Minibinder mutants against HyCI

The target was hydrogenase 3 maturation endopeptidase HyCI.

Target sequence: MQAKEEDLGSLNSHAHIPMPADMQFLRGRKVAVIGVGNRMRGDDGVGSVIAERLQGLARGNLLVIDAETVPENYLGVLLDSKPEFVLFIDAVDFGGEAGEWALVPLSVLGDKVPTTHTVSLKLLGQILESNSIECLLLAIQPKQIGFGAPMSEEVASAAERIVQMLVQVFNLTASRPAEISGEVHGDE

Starting binder: MKTLREQVRELFAEFRPLRAEKYPDPIGEEEAREFLRFVEQASDATLRSIIVELRLKIIELRAQ

Backbone model:
């Protein structure tokens, strides 16, 4: 609807939401987080790693999905949750320095921007946005994605910083999910 | 040592002619001036987001 999808928001479409890296505008909003990535391919696994770390810290007030390489399998869960925002976390080669990250609208991904996965997040985003769900991408610049490669130091450091930032944004407590959610009778 | 604003200006200068080659409605001079004015006042977080968006759009345009 707006022209931002064909150029940088036609540069005069100030209706764009500012995308600060600290993500404070998400505080108190209903957000689903979905991490995408192939852990067998080094830095390509970073989205999945971050999502897994957040799942270990989250409780039932934040939906966190570690989708690995099949984010399309979770479309139903996302639609049923009816979040205001879906935050995709993924390795994206945007020509930056390794471990560099930024928050962007998911719609800036074109068909020809290489992501480290076989599924076009663009299609998932279009379906979600047609259901009044705003889609955001936390894009992380990978260094190495070869099969069997370890995660690089730069991307691992970025992942740790991102987890800490999201813990603060979503006001998460540091506790294991099984110890809290699985002990209803033990929680008193 | 490029500042975030310098990076945006360089990427924008690369983006405009690439876009003009592919689309019939080029970014006008008034629109460009408004964008650069906005860039002068934008926070670092906003500038980093703009940098990534411009890089992604340039990649898309160059692949066409």
């Amino acid at each position: 609807m707006q022209a931002k999808e064909e150029d940088l928001g036609s540069l005069n479409s100030h209706a764009h939401i500012p995308m600060p890296a600290d993500m404070q505008f998400l505080r108190g909003r209903k957000v689903a987080v979905i991490g995408v990535g192939n852990r067998m391919r080094g830095d390509d696994g970073v989205g999945s790693v971050i999502a897994e770390r957040l799942q270990g810290l989250a409780r039932g007030n934040l939906l966190v999905i570690d989708a690995e390489t099949v984010p399309e399998n979770y479309l139903g869960v996302l639609l049923d949750s009816k979040p205001e925002f879906v935050l995709f976390i993924d390795a994206v080669d945007f020509g930056g320095e390794a471990g560099e990250w930024a928050l962007v609208p998911l719609s800036v991904l074109g068909d020809k921007v290489p992501t480290t996965h076989t599924v076009s997040l663009k299609l998932l985003g279009q379906i979600l946005e047609s259901n009044s769900i705003e889609c955001l991408l936390l894009a992380i610049q990978p260094k190495q994605i070869g099969f069997g490669a370890p995660m690089s130091e730069e991307v691992a450091s970025a992942a740790e910083r991102i987890v800490q930032m999201l813990v603060q944004v979503f006001n998460l407590t540091a506790s294991r999910p099984a110890e809290i959610s699985g002990e209803v009778h033990g929680d008193e | 040592m490029k500042t975030l604003r310098e990076q945006v200006r360089e990427l924008f200068a690369e983006f405009r002619p690439l876009r003009a080659e592919k689309y019939p409605d080029p970014i006008g001079e008034e629109e460009a001036r408004e964008f650069l004015r906005f860039v002068e006042q934008a926070s670092d977080a906003t500038l980093r987001s703009i940098i990534v968006e411009l890089r992604l759009k340039i990649i898309e345009l160059r692949a066409q």

Every structure and outcome here was a computed view of the interface, and none was measured in a lab.

Mutant 1. R48Q/R55K/K57V changed helix 3 of the starting binder, the first incumbent. R48 had grazed target A102, R55 had lain against target F94 and G95 with a salt bridge to E100, and K57 had hydrogen-bonded to the backbone of target D7. Set against the incumbent, predicted affinity came out far behind. The mutant could not be placed reliably, perhaps partly because lysine lacks the reach and flat guanidinium group of R55.

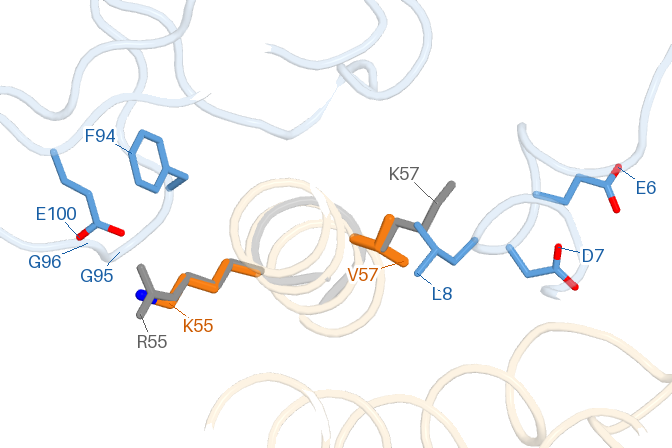
K57V and R55K laid onto the incumbent's pose near target D7, F94 and E100, with old side chains gray, new ones orange and target residues blue. Only one of the repeated predictions is pictured each time, with dashes for its possible hydrogen bonds; a bond that most other predictions lack is treated as absent in the text.

Mutant 2. F15H/R55N/E60H replaced R55 again, along with F15, which had no steady target contact, and E60, which had rested against target G110 and K112 and hydrogen-bonded to the K112 backbone. The thing to know about these swaps was that they greatly weakened the modelled interaction. No dependable pose emerged. Short, neutral asparagine could not have kept the salt bridge, though the other swaps may have shared the blame.

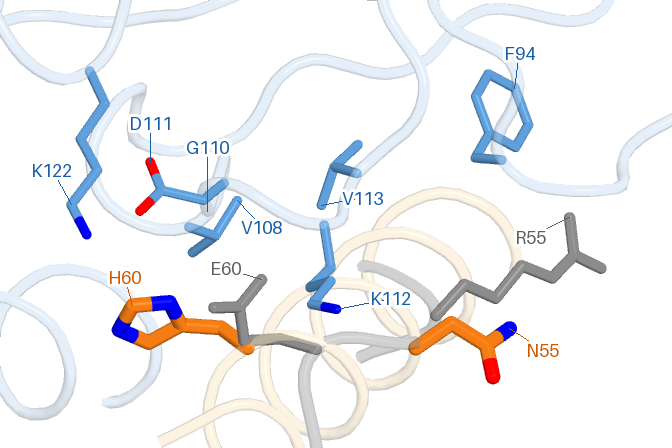
E60H and R55N near target F94, G110, D111 and K112.

Mutant 3. In I27A/F35Y/E60P, binder loop residue I27 had brushed target L11, F35 on helix 2 had packed against it, and E60 had held the target loop around K112. Predicted affinity for the target worsened. The binding mode was uncertain, but proline, lacking a backbone NH, may have distorted the end of helix 3.

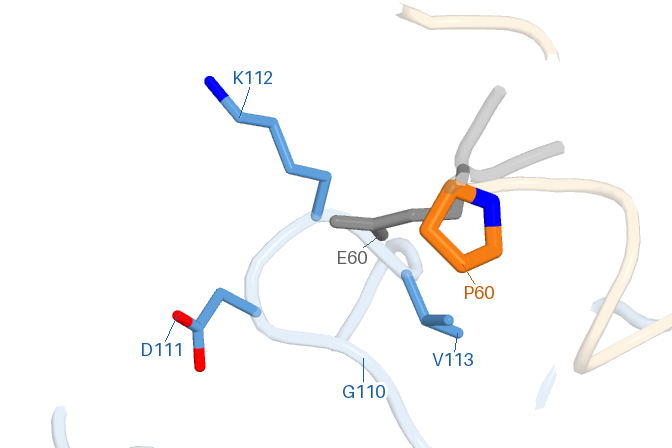
E60P beside target G110, D111, K112 and V113.

Mutant 4. E31Q/K57E/E60I altered E31, which had met target L11 and N12 from helix 2, and the residues bonded to the target backbone at D7 and K112. Its computed affinity fell far behind the incumbent's. No trustworthy complex was obtained. Possible causes included an acid placed near target D7 and an isoleucine side chain unable to hydrogen-bond.

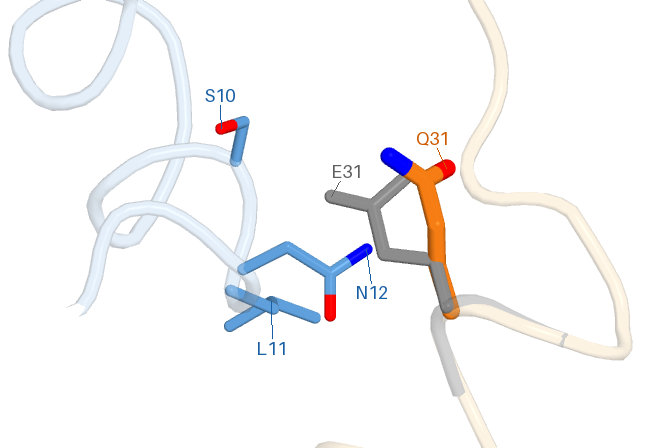
E31Q laid onto the incumbent's pose beside target S10, L11 and N12.

Mutant 5. F15Y/E53M/K57F replaced the noncontacting F15 on helix 1, E53, which had leaned on target V108, and K57, the partner of target D7. The main result was a stronger predicted interaction, and the mutant became the incumbent. M53 reached target H14, V104, P105 and V108, F57 covered target L11 and V108, and Y15 made no steady contact. Binder E60 gained a hydrogen bond to the target D111 backbone, while A45 loosened from target A21. Nonpolar side chains probably suited this leucine and valine surface better than charged ones, although no swap was tested alone.

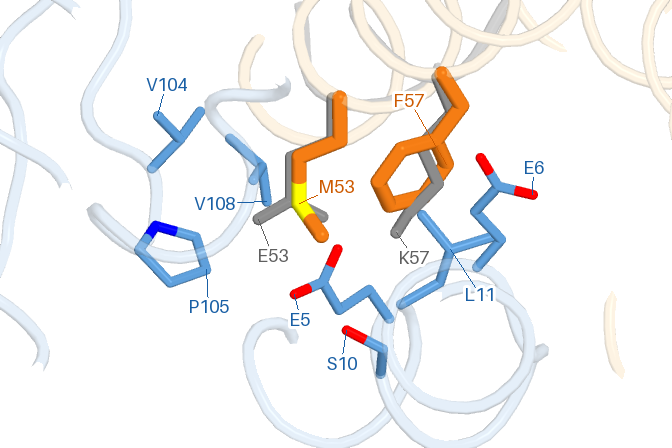
E53M and K57F with target L11, V104, P105 and V108.

Mutant 6. M53F/L56K/F57V changed both new neighbours of target V108, plus L56, which had nestled against target F94 and V113. Expected affinity worsened sharply, and no convincing pose remained. Lysine would have brought charge into a greasy patch, while rigid phenylalanine and short valine may have fitted poorly.

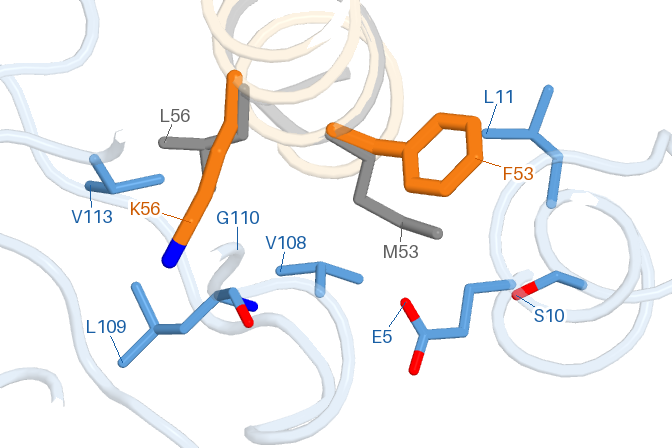
M53F and L56K laid onto the incumbent's pose near target L11, V108 and V113.

Mutant 7. I27H/L61K/Q64E involved I27, which had only skimmed target L8, and L61 and Q64 near the binder's C-terminus, neither in steady contact. Against the incumbent, predicted affinity came out far lower. Placement was unreliable, and the old contacts did not explain the loss.

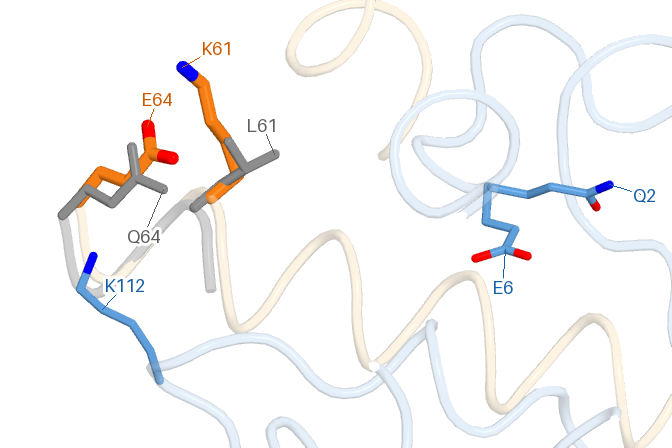
Q64E and L61K with target Q2, E6 and K112.

Mutant 8. R19D/E29D/A45F put a swap in each helix. R19 had by now only grazed target A3 and D7, E29 had no steady partner, and A45 had lightly touched target P20 and A21. Together the swaps greatly strengthened the modelled interaction, and all were carried forward. F45 lay against target P20, A21, D22, M23, W101 and L103, while D19 and D29 made no lasting contact. The pose shifted: binder S43 met target A21 and hydrogen-bonded to its backbone, T46 bonded to the target P20 backbone, and M53 left target H14. The ring plausibly filled a largely nonpolar hollow that alanine could not, though its effect was not isolated.

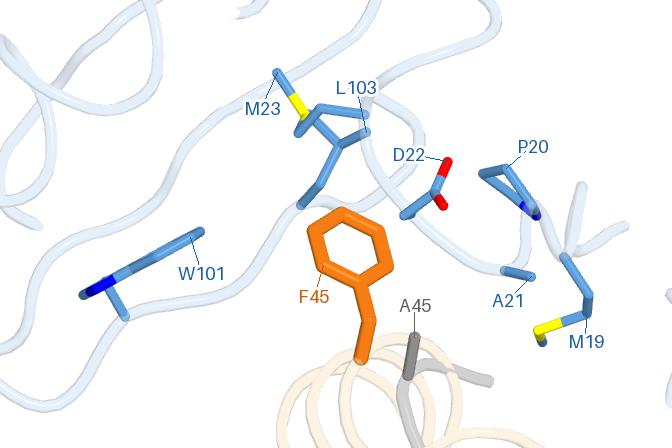
A45F among target P20, A21, D22, M23, W101 and L103.

Mutant 9. D19L/S43V/R55N replaced the noncontacting D19, loop residue S43, bonded to target A21, and R55, paired with target E100. Computed affinity dropped steeply. With no credible pose to inspect, loss of the serine hydroxyl and the salt bridge was only a likely explanation.

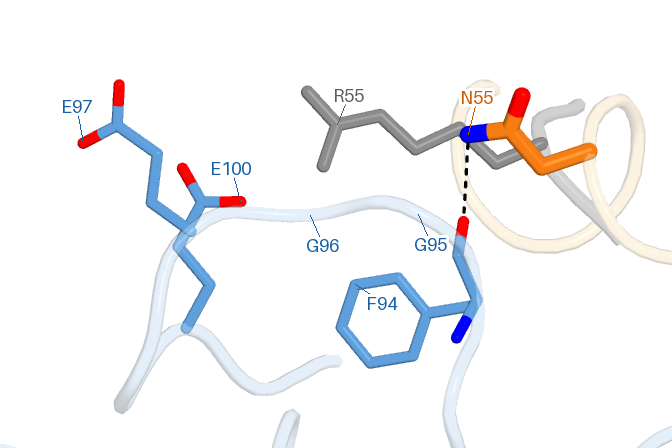
R55N near target F94, G95 and E100.

Mutant 10. E60K alone reversed a charge. E60 had touched target G110 and K112 and hydrogen-bonded to the backbones of target D111 and K112, despite the nearby negative charge of D111. The mutant's predicted affinity came out far behind the incumbent's. K60 held no steady target contact. The backbone bonds apparently mattered more than the repulsion: a carboxylate can accept hydrogen bonds from backbone NH groups, whereas a lysine side chain cannot.

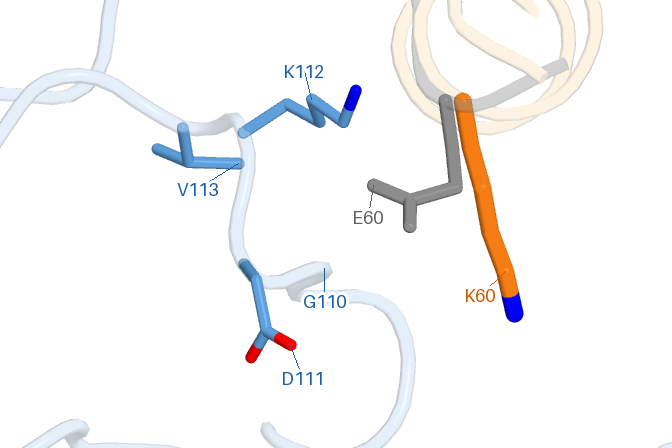
E60K beside target G110, D111, K112 and V113.

Mutant 11. F45Y/F57M/I59V changed F45, by target M23 and W101, F57, on target L11 and V108, and I59, on target F94. The upshot was a much weaker predicted interaction, with no well-defined pose. The tyrosine hydroxyl may have been hard to accommodate, or the smaller residues at 57 and 59 may have covered too little surface.

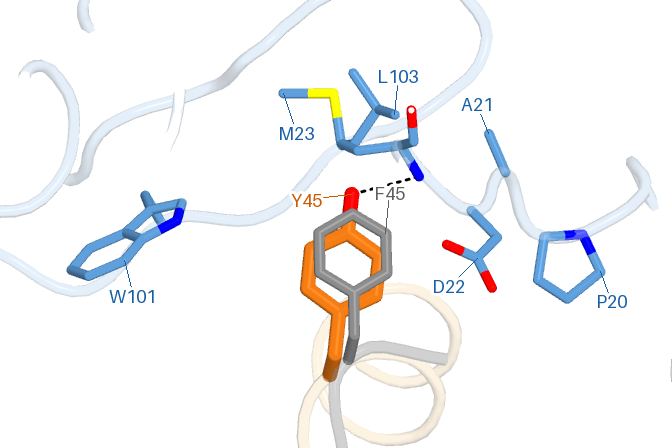
F45Y among target P20, M23, W101 and L103.

Mutant 12. F45Y/R55L/F57W altered the same aromatic contacts, along with R55, which had spanned target F94, G95 and E100. Modelled affinity worsened greatly, and the binder's position was unresolved. Tyrosine at 45 was again a suspect, but leucine could form no salt bridge and tryptophan added bulk, so the causes could not be separated.

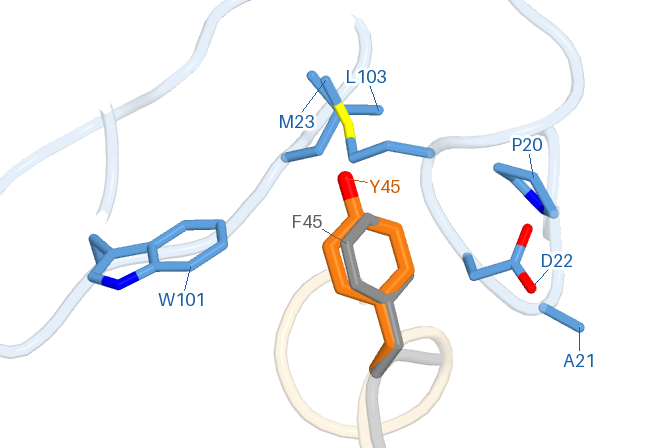
F45Y laid onto the incumbent's pose near target P20, M23, W101 and L103.

Mutant 13. S43V/F45V/L56Y replaced the serine at target A21, the ring beside target W101, and the leucine on target F94 and V113. Its expected affinity trailed the incumbent's by a wide margin. No reliable arrangement was found. Valine may have underfilled the hollow, while tyrosine may have crowded target F94.

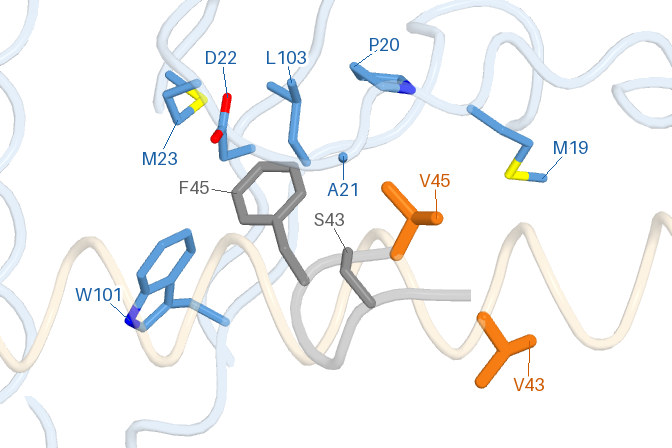
F45V and S43V laid onto the incumbent's pose near target P20, A21 and W101.

Mutant 14. D19Q neutralized a helix 1 residue that had no steady target contact. The thing to know about this swap was that it strengthened the predicted interaction, giving a new incumbent. Q19 had no steady partner either, so contacts did not explain the gain. Glutamine's greater liking for helices than aspartate's was one possibility.

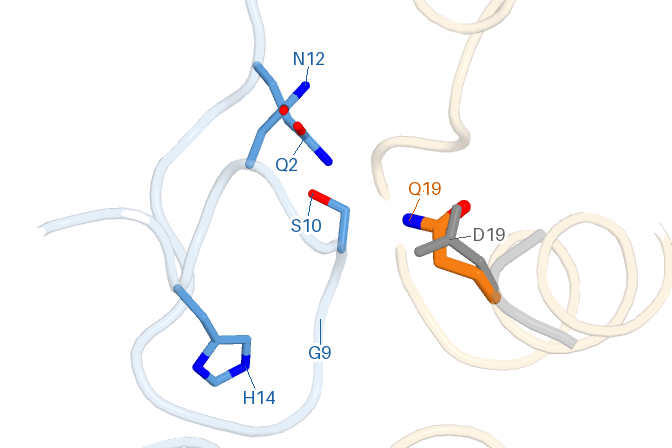
D19Q with target Q2, G9, S10, N12 and H14.

Mutant 15. Q19H/I27W/V52K changed Q19 and I27, neither steadily touching the target, and V52, which had sat against target F94, A102 and V104. Predicted affinity fell heavily. The complex could not be modelled with confidence, possibly because lysine put a long, charged side chain into a snug nonpolar site.

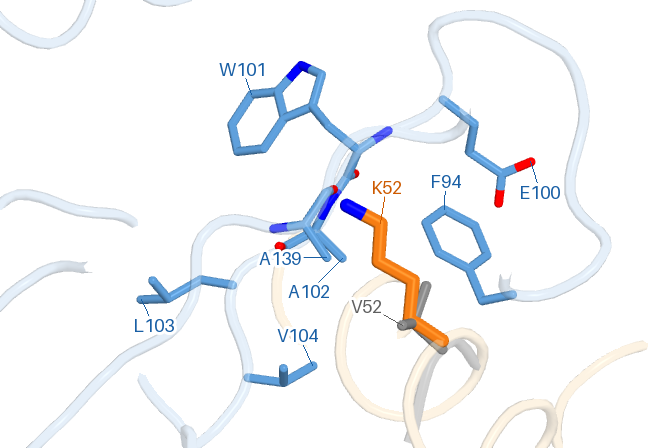
V52K laid onto the incumbent's pose among target F94, A102 and V104.

Mutant 16. Q19E/S43M/L56I replaced the noncontacting Q19, S43 at target A21, and L56 on target F94 and V113. Set against the incumbent, computed affinity came out far behind. In a shifted pose, E19 and M43 had no steady partners, and I56 kept target F94 but traded V113 for V108. Binder F35 lost target L11, and F45 lost target M23 and W101. Removing the serine's hydrogen bond or changing the branching at 56 may have unseated these neighbouring contacts.

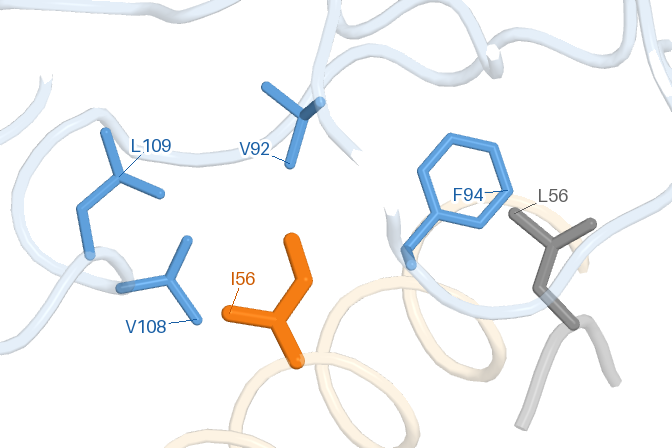
L56I near target V92, F94, V108 and L109, with the old binder laid onto the new pose.

Mutant 17. D25Q/S49D/F57L changed D25, a loop residue without steady contact, S49, hydrogen-bonded to the target L103 backbone, and F57, which had covered target L8, L11 and V108. These swaps greatly weakened the modelled interaction and left the pose in doubt. Aspartate is larger than serine and normally cannot donate a side-chain hydrogen bond, so it may have fitted badly against the target strand.

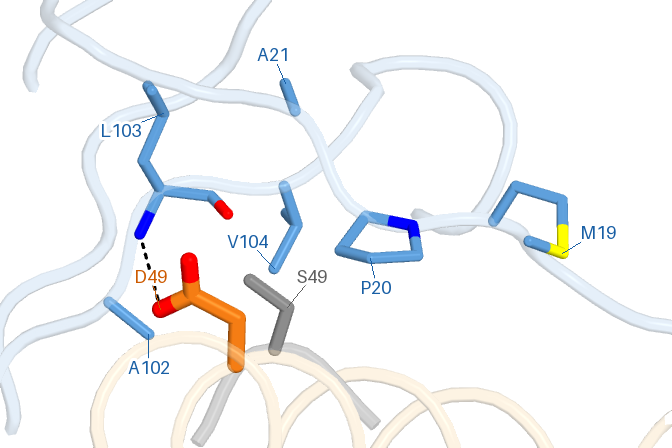
S49D near target A102, L103 and V104.

The best design overall was mutant 14, carrying F15Y/R19Q/E29D/A45F/E53M/K57F. It had a confidently modelled interface and far better predicted affinity than the start.

Final binder: MKTLREQVRELFAEYRPLQAEKYPDPIGDEEAREFLRFVEQASDFTLRSIIVMLRLFIIELRAQ

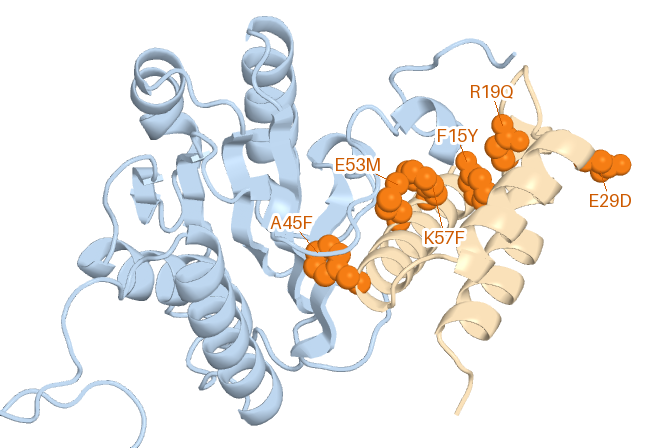
The whole final complex, with the target pale blue, the binder pale orange and side chains that differ from the start as orange spheres.

The predictions favored a binder whose helix 3 presented a mostly nonpolar face. That meant phenylalanine at 45 beside target M23, W101 and L103, compact valine at 52 against target F94, A102 and V104, and leucine at 56 and isoleucine at 59 on target F94. Flexible methionine at 53 and phenylalanine at 57 bridged target L11 and V108, with binder F35 and L54 also covering L11. Around this face they favored polar anchors: S43, T46 and S49 bonded to the target backbone at A21, P20 and L103, R55 paired with target E100, and E60 held the backbone of target D111 and K112.

The clearest thing to avoid was lysine at binder position 60, the only interface swap tested alone. Less directly, the predictions disfavored charge at 49, 52 or 56, replacement of S43 or R55, and even similar substitutes for F45 and F57. Positions without steady contacts also mattered, with glutamine favored over aspartate at binder position 19.